Designing a nanobody against a bacterial nucleotidyltransferase domain-containing protein

The target is a bacterial nucleotidyltransferase domain-containing protein: MAVSIAHYPVEELKKVISGIISKRLDIKRYRLFFFGSRGAAQGSYRSDIDIGIEGDNGIPYEVMYEIREDLENLPILYKLEIVDFKKVSPDFKKVALQNIEDIS

The starting nanobody, numbered sequentially along its chain, is: QVQLVESGGGVVQAGGSLRLSCAASGSLSDVNFLAWYRQAPGNVRRLVAAINIPYGYANYEDSVRGRFTISRDNAENTVSLQMNSLKPEDTAIYYCNVYKFSFGNGDIYTSWGQGTQVTVSS

Structure prediction before any mutation:
Amino acid sequence: MAVSIAHYPVEELKKVISGIISKRLDIKRYRLFFFGSRGAAQGSYRSDIDIGIEGDNGIPYEVMYEIREDLENLPILYKLEIVDFKKVSPDFKKVALQNIEDIS
Amino acid sequence: QVQLVESGGGVVQAGGSLRLSCAASGSLSDVNFLAWYRQAPGNVRRLVAAINIPYGYANYEDSVRGRFTISRDNAENTVSLQMNSLKPEDTAIYYCNVYKFSFGNGDIYTSWGQGTQVTVSS
Repeated sequence: MAVSIAHYPVEELKKVISGIISKRLDIKRYRLFFFGSRGAAQGSYRSDIDIGIEGDNGIPYEVMYEIREDLENLPILYKLEIVDFKKVSPDFKKVALQNIEDIS
Repeated sequence: QVQLVESGGGVVQAGGSLRLSCAASGSLSDVNFLAWYRQAPGNVRRLVAAINIPYGYANYEDSVRGRFTISRDNAENTVSLQMNSLKPEDTAIYYCNVYKFSFGNGDIYTSWGQGTQVTVSS
């Protein structure tokens, strides 16, 4: 299953996202993935892109804020949403993990 | 550090055309994105068009798709925005932007031009 992002090479997007996150976190200790409609290969032009991140522990709010700001500064026309999967409900996690595409 | 200088702004009637140009002081071959943003009075600066490097894919905000074209001239170290079928709502200060992420050390580099005014009369 592959994420469909119109007019942008998805493998290059994965590299940029990984790079931004690795500036703030030891990325080897986390799983990064697309999920939601993009993860199910059902994304539309201009839909938000949902990024999941999960490690052993939740990410401090200030670190997530800095990651979100770095992602918002990318000159791309999709809104990148990042979600810490250590801080979501079990029901949300169960549904979200049915259709994912690994970034890292 | 790359310095950017925009030109080509002006006053034009609705339906007219303008071509914005952005000259760079250094090479544009190693950046990740070249972009044009615009800022209308009282609003935040918003992305209008971007082109990724080295692949050359262009993306456009919905309100300008089909009317605006972003392009890059490698030989002249410039990025341009051809704006056709201009509307009063296109009135804004237009900014050129470069964005580079260094995968080796994680540094983010971005640079902005001074802006060029585009005014579209109805």

Nothing here is measured in a laboratory; all structures and binding outcomes are computed predictions.

Changing Tyr57→Phe in the binder's CDR2 loop leaves predicted binding about equal to that of the starting design. True or false?

Result: True, and the starting design remains the current lead. Tyr57 rests against target His7 and Pro9. Phenylalanine keeps both contacts and adds target Tyr8, suggesting that the ring does the work and the hydroxyl is dispensable.

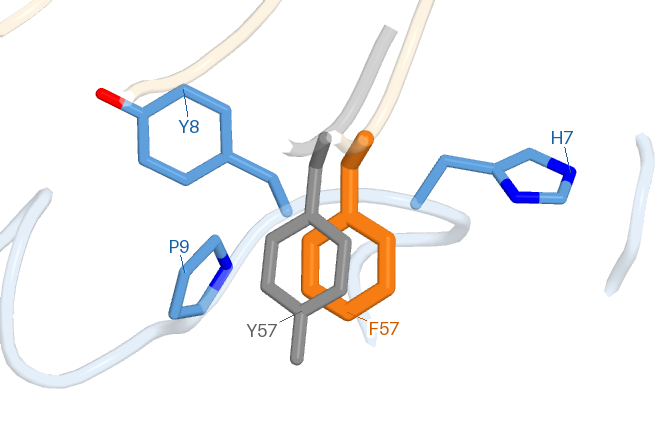
Tyr57→Phe is shown with the old side chain in gray, the new one in orange, and target His7, Tyr8 and Pro9 in blue. The close-ups each come from a single predicted structure, whose polar contacts are dashed; the text goes by what most predictions agree on, which may be fewer bonds.

What is the expected effect on binding of Asn52→Met, also in CDR2?

Result: Binding likely improves, and this variant becomes the current lead. Asn52 touches target Tyr8, while methionine reaches Pro9 too. A flexible, nonpolar chain plausibly suits these two rings better than a short amide. Nearby, binder Asn59 gains contact with target Tyr8 as binder Phe33 loses it, and binder Tyr55 leaves target Pro9.

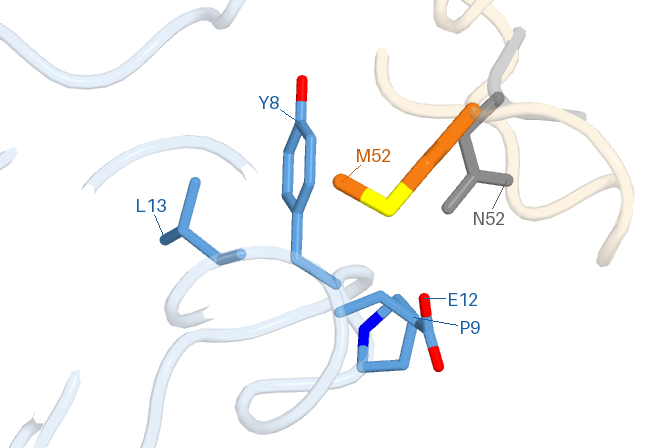
Asn52→Met is shown with target Tyr8, Pro9, Glu12 and Leu13.

Is the CDR2 variant Asn59→Leu predicted to lose affinity?

Result: Yes, the predicted loss is large, so Asn59 stays. In the current lead it lies against target His7, Tyr8 and Leu77, and in the starting design it hydrogen-bonds to the His7 backbone. Leucine's side chain cannot make such bonds and may fit poorly beside this loop, but the variant cannot be placed reliably on the target, so the cause is uncertain.

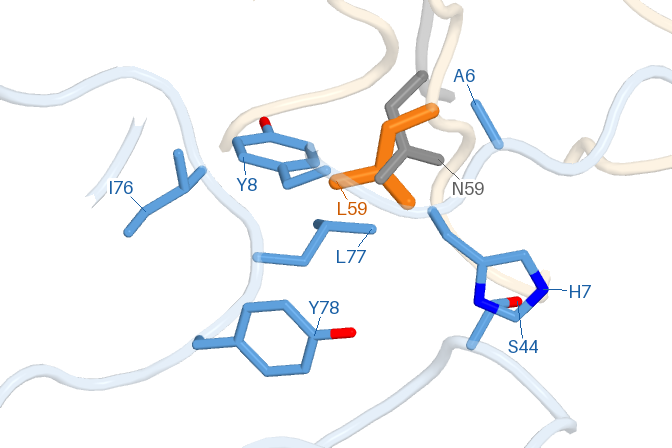
Asn59→Leu is shown with target residues including His7, Tyr8 and Leu77.

Phe33→Ile + Tyr57→Arg + Phe103→Lys, one change in each CDR, is predicted to bind about as well as the current lead. True or false?

Result: False; predicted binding is worse, and the variant is dropped. Binder Phe33 covers target Leu74, Pro75 and Ile76, whereas isoleucine reaches only Pro75. Arg57 merely grazes target Pro9, where tyrosine sits firmly, and Lys103 gives up target Lys15 and Val16. A few contacts form elsewhere, but apparently do not make up for the missing rings.

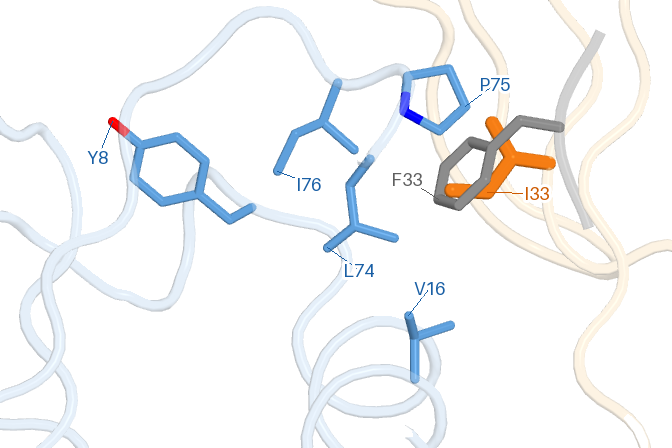
Phe33→Ile is shown with target residues including Leu74, Pro75 and Ile76.

How is Asn59→Ser + Tyr99→Asn + Ile108→Met, spanning CDR2 and CDR3, expected to compare with the current lead?

Result: Binding is likely impaired, and none of these changes is kept. Ser59 loses target His7 and Tyr8 and only brushes Leu77. Binder Tyr99 spans target Asn73, Leu74 and Pro75, of which asparagine retains just Pro75. Met108 trades target Asp70 for Ile20. The shorter side chains may leave the target's loops poorly covered, though the three effects cannot be separated.

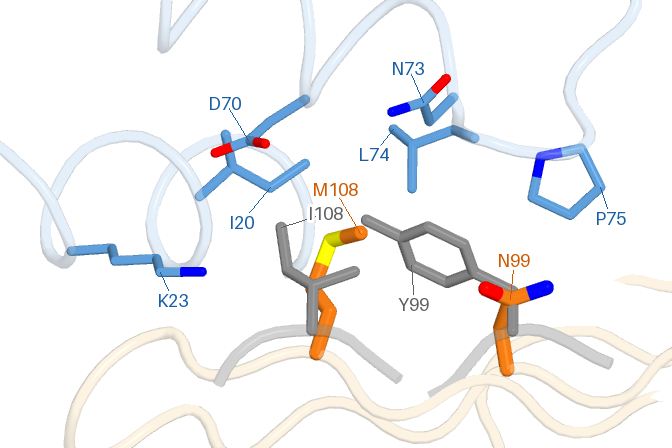
Tyr99→Asn + Ile108→Met is shown with target residues including Ile20, Asp70, Leu74 and Pro75.

Does Phe101→Leu, in CDR3, cost the binder any predicted affinity?

Result: No, it gains predicted affinity and becomes the current lead. Phe101 lies on Gly19 and Ile20 of a target helix. Leucine holds both and adds target Val16, which binder Phe33 now touches too. A branched aliphatic chain may nest against this nonpolar stretch more easily than a flat ring.

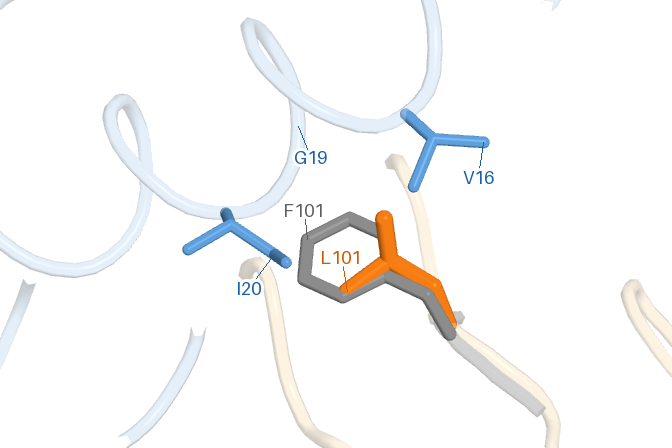
Phe101→Leu is shown with target Val16, Gly19 and Ile20.

Phe33→Gly + Tyr55→Ala + Gly106→Pro, across all three CDRs, leaves modelled binding about the same. True or false?

Result: False; modelled binding is far worse, and the current lead stands. Before the changes, Phe33 contacts target Val16, Pro75 and Ile76, Tyr55 meets target Glu12, and Gly106 skims target Gly19 and Lys23. The variant has no trustworthy bound structure, so lost ring packing and a loop constrained by proline are only possible explanations.

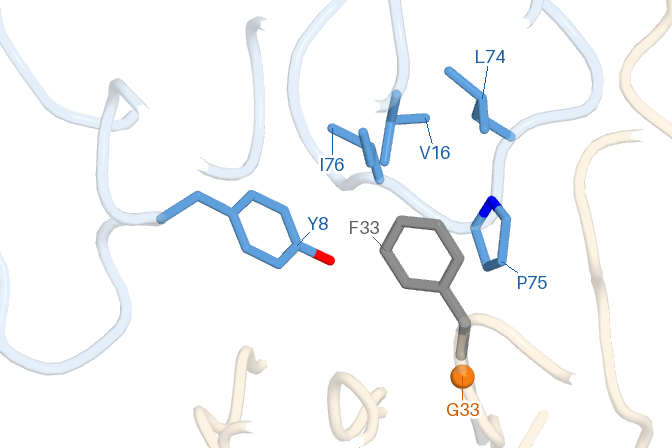
Phe33→Gly, laid onto the earlier design's pose, is shown with target residues including Val16, Pro75 and Ile76.

What binding outcome is expected from Asn97→Ile + Leu101→Gly + Ile108→Val, all in CDR3?

Result: Binding is likely much weaker, and the variant is set aside. Ile97 firms up a marginal contact with target Pro75, but Gly101 loses leucine's hold on target Val16, Gly19 and Ile20. Val108 leaves target Asp70 and hardly reaches Lys23, while binder Asn59 loses target Tyr8. Uncovering the helix plausibly contributes, although no change is tested alone.

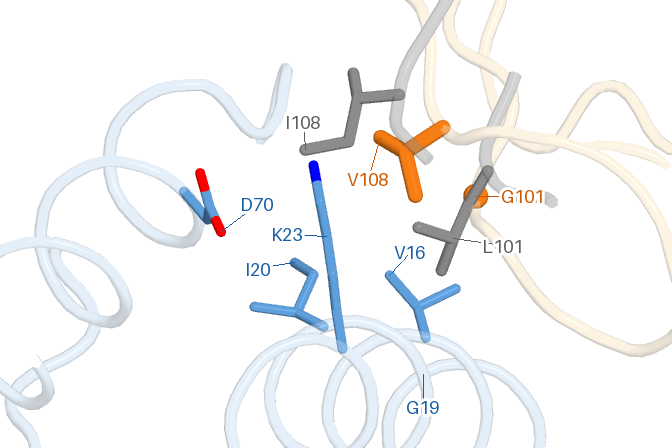
Leu101→Gly + Ile108→Val is shown with target residues including Val16, Ile20 and Asp70.

Is affinity predicted to fall with Met52→Ile + Tyr55→Lys + Asn105→Asp, in CDR2 and CDR3?

Result: No, predicted affinity is preserved, and the current lead is unchanged. Ile52 keeps methionine's contact with target Tyr8 and adds Pro9 and Glu12. Lys55 touches target Glu12 as tyrosine does, with no salt bridge evident despite the opposite charges. Asp105 loses a faint contact with target Lys23. Extra contacts do not guarantee a better design.

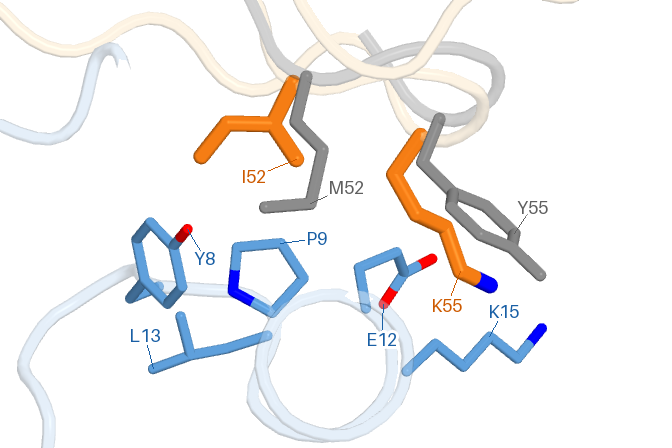
Met52→Ile + Tyr55→Lys is shown with target residues including Tyr8, Pro9 and Glu12.

With binder Met52 and Leu101 in place, Tyr57→Phe is predicted to bind about as well as the current lead. True or false?

Result: True, and the change is not adopted. Either ring sits on target Pro9, so the hydroxyl again seems to matter little.

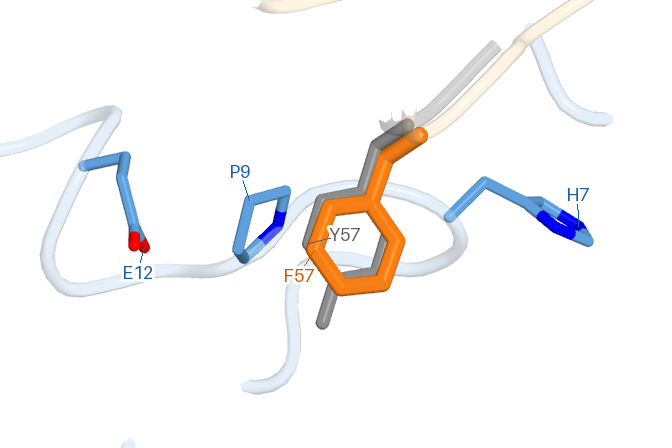
Tyr57→Phe is shown with target His7, Pro9 and Glu12.

What is the expected effect of Tyr55→Val + Tyr57→Phe + Phe103→Tyr, in CDR2 and CDR3?

Result: Binding likely improves, and all three changes enter the current lead. Val55 keeps target Glu12 and adds Pro9, while Phe57 extends from target Pro9 to His7 and Tyr8. Tyr103 settles against target Lys15, which phenylalanine only grazes. Since Tyr57→Phe alone is neutral, the gain presumably needs at least one of the other changes.

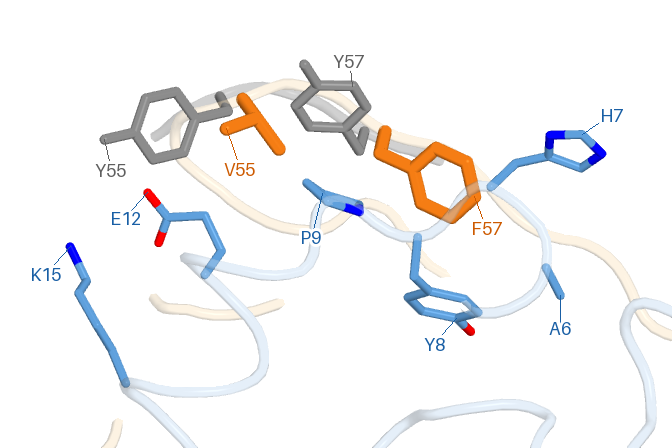
Tyr55→Val + Tyr57→Phe is shown with target residues including His7, Tyr8, Pro9 and Glu12.

Does the CDR3 variant Thr110→Ile lose computed affinity?

Result: No, computed affinity is about the same, and Thr110 stays. Threonine has no lasting contact, whereas isoleucine reaches target Asn73. Binder Tyr99 also meets that residue, and binder Tyr37 meets target Pro75. The contacts do not explain why no benefit follows.

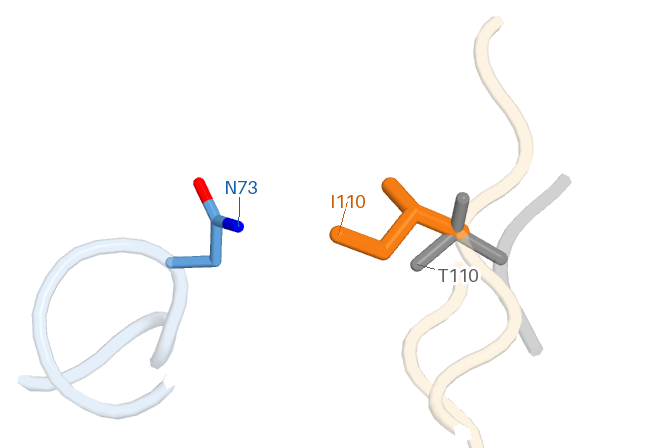
Thr110→Ile is shown with target Asn73.

Val31→Ala + Pro54→Ala + Tyr99→Trp, one change per CDR, roughly matches the current lead in predicted binding. True or false?

Result: False; the variant is predicted to bind better and becomes the current lead. Trp99 keeps tyrosine's contacts with target Leu74 and Pro75 and also reaches Val16 and Ile20, although binder Leu101 lets go of the latter. Ala54 sits more firmly on target Glu12 than proline does, and binder position 31 makes no stable contact either way. The larger ring may help by bridging the target's helix and loop, but the gain belongs to the changes as a set.

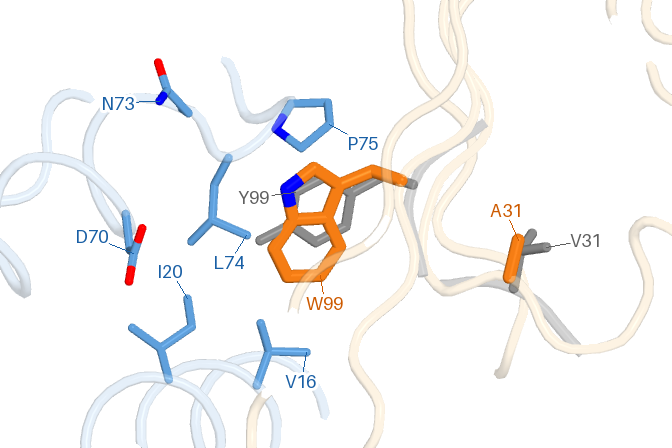
Val31→Ala + Tyr99→Trp is shown with target residues including Val16, Ile20, Leu74 and Pro75.

How is binding expected to respond to Ala50→Gly + Trp99→Met + Gly106→Arg, in CDR2 and CDR3?

Result: It is likely much impaired, and the variant is dropped. Gly50 keeps only a trace of alanine's contact with target Pro75. Met99 retains target Leu74 and Pro75 but loses Val16 and Ile20, and binder Leu101 loses target Gly19. Arg106 reaches target Ser22, and binder Tyr103 and Ile108 gain helix contacts, yet these seem a poor exchange for the lost packing.

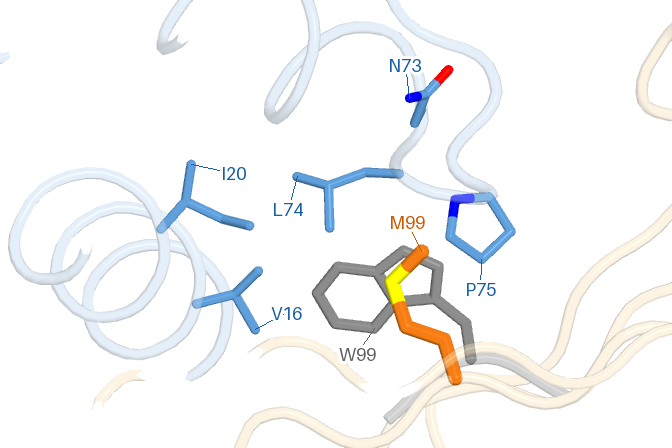
Trp99→Met is shown with target residues including Val16, Ile20, Leu74 and Pro75.

Is Asn32→Asp + Phe33→Tyr + Tyr103→Ser, in CDR1 and CDR3, predicted to lose affinity?

Result: Yes, predicted affinity falls, and the current lead stays. Tyr33 gains a hydrogen bond to target Tyr8 and keeps Leu74 and Pro75, but loses Val16 and Ile76. Asp32 and Ser103 give up light contacts with the target helix, and binder Val55 replaces Ala54 against target Glu12. The new bond may not repay the lost nonpolar contacts, though any of the changes could be responsible.

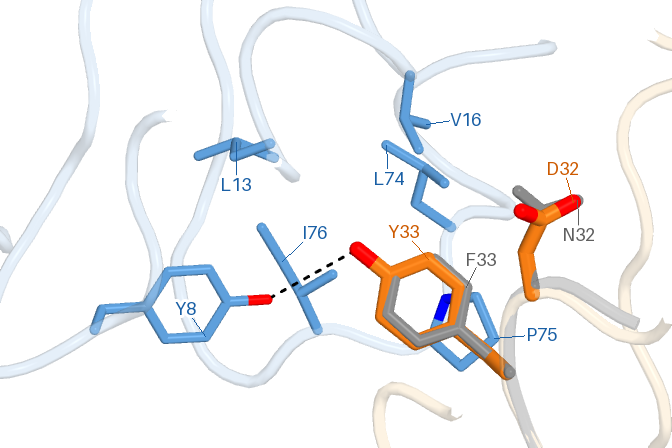
Asn32→Asp + Phe33→Tyr is shown with target residues including Tyr8, Val16, Pro75 and Ile76.

The CDR3 variant Gly106→Leu and the current lead are expected to bind about equally. True or false?

Result: True, so Gly106 is retained. Glycine skims target Gly19 and Lys23, whereas leucine lies against target Ser22 and Lys23 and forms a backbone hydrogen bond to the latter. These polar neighbours may offer a hydrophobic side chain little reward.

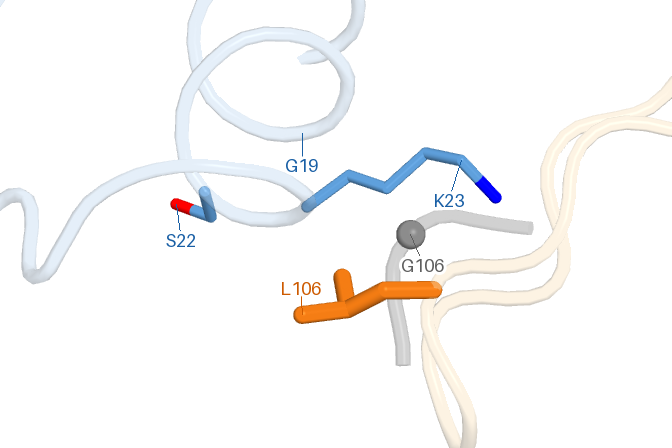
Gly106→Leu is shown with target Gly19, Ser22 and Lys23.

What outcome is expected for Ala50→Gly + Phe57→Gly + Asp107→Glu, in CDR2 and CDR3?

Result: Binding is likely far weaker, and the changes are discarded. Gly50 loses target Pro75, and Gly57 loses target His7, Tyr8 and Pro9. Binder Asn59 shifts from target Leu77 to Tyr8, and binder Leu101 loses target Val16. Glu107 preserves aspartate's salt bridge with target Lys23, so the glycines, which remove packing and can loosen a loop, are the likelier but unproven cause.

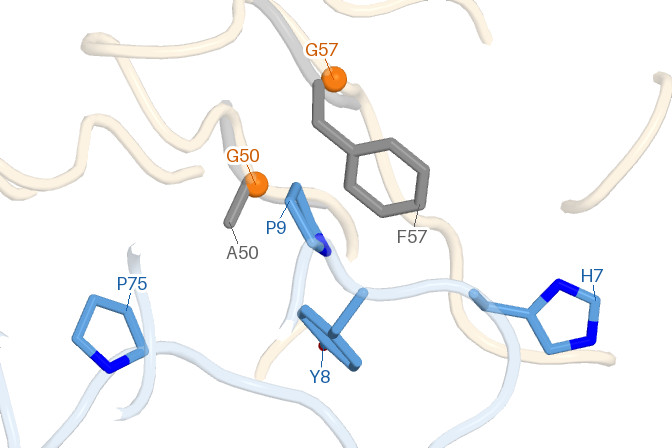
Ala50→Gly + Phe57→Gly is shown with target His7, Tyr8, Pro9 and Pro75.

The best design overall carries Val31→Ala + Asn52→Met + Pro54→Ala + Tyr55→Val + Tyr57→Phe + Tyr99→Trp + Phe101→Leu + Phe103→Tyr. It is predicted to bind far better than the starting design, and its interface is modelled with confidence.

Its sequence is: QVQLVESGGGVVQAGGSLRLSCAASGSLSDANFLAWYRQAPGNVRRLVAAIMIAVGFANYEDSVRGRFTISRDNAENTVSLQMNSLKPEDTAIYYCNVWKLSYGNGDIYTSWGQGTQVTVSS

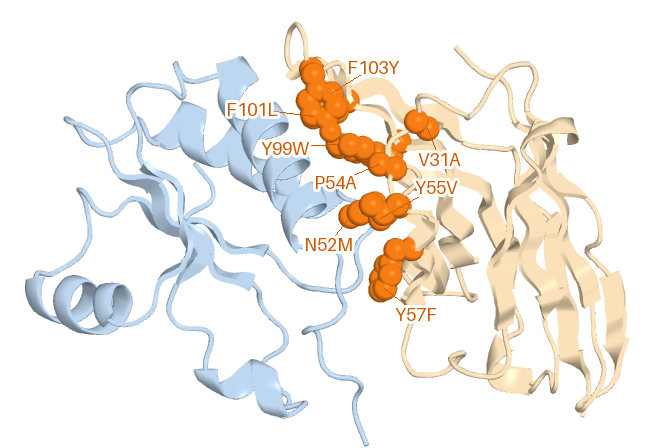
The whole final complex is shown with the target in pale blue, the binder in pale orange, and side chains that differ from the start as orange spheres.

The predictions favor a binder that covers three neighbouring target patches with mostly nonpolar side chains. The target loop from Leu74 to Leu77 is held by binder Phe33, framework Leu47, Ala50, Asn59 and Trp99. The target helix at Val16, Gly19 and Ile20 meets binder Leu101, where leucine is favored over phenylalanine, and the rings of binder Phe33 and Trp99, which span both patches. The target stretch from His7 to Glu12 suits a hydrophobic chain at binder position 52 and an aromatic ring at 57, with Ala54 and Val55 alongside. Binder Asp107 adds a salt bridge to target Lys23, and binder Ile108 rests on target Asp70.

The predictions argue against leucine in place of binder Asn59. They also disfavor combinations that put glycine at binder positions 33, 50, 57 or 101, replace Phe33, or remove the ring at 99. Leucine at 106 and isoleucine at 110 add contacts without a predicted gain, so the priority is close nonpolar packing around target Pro9, Val16 and Pro75.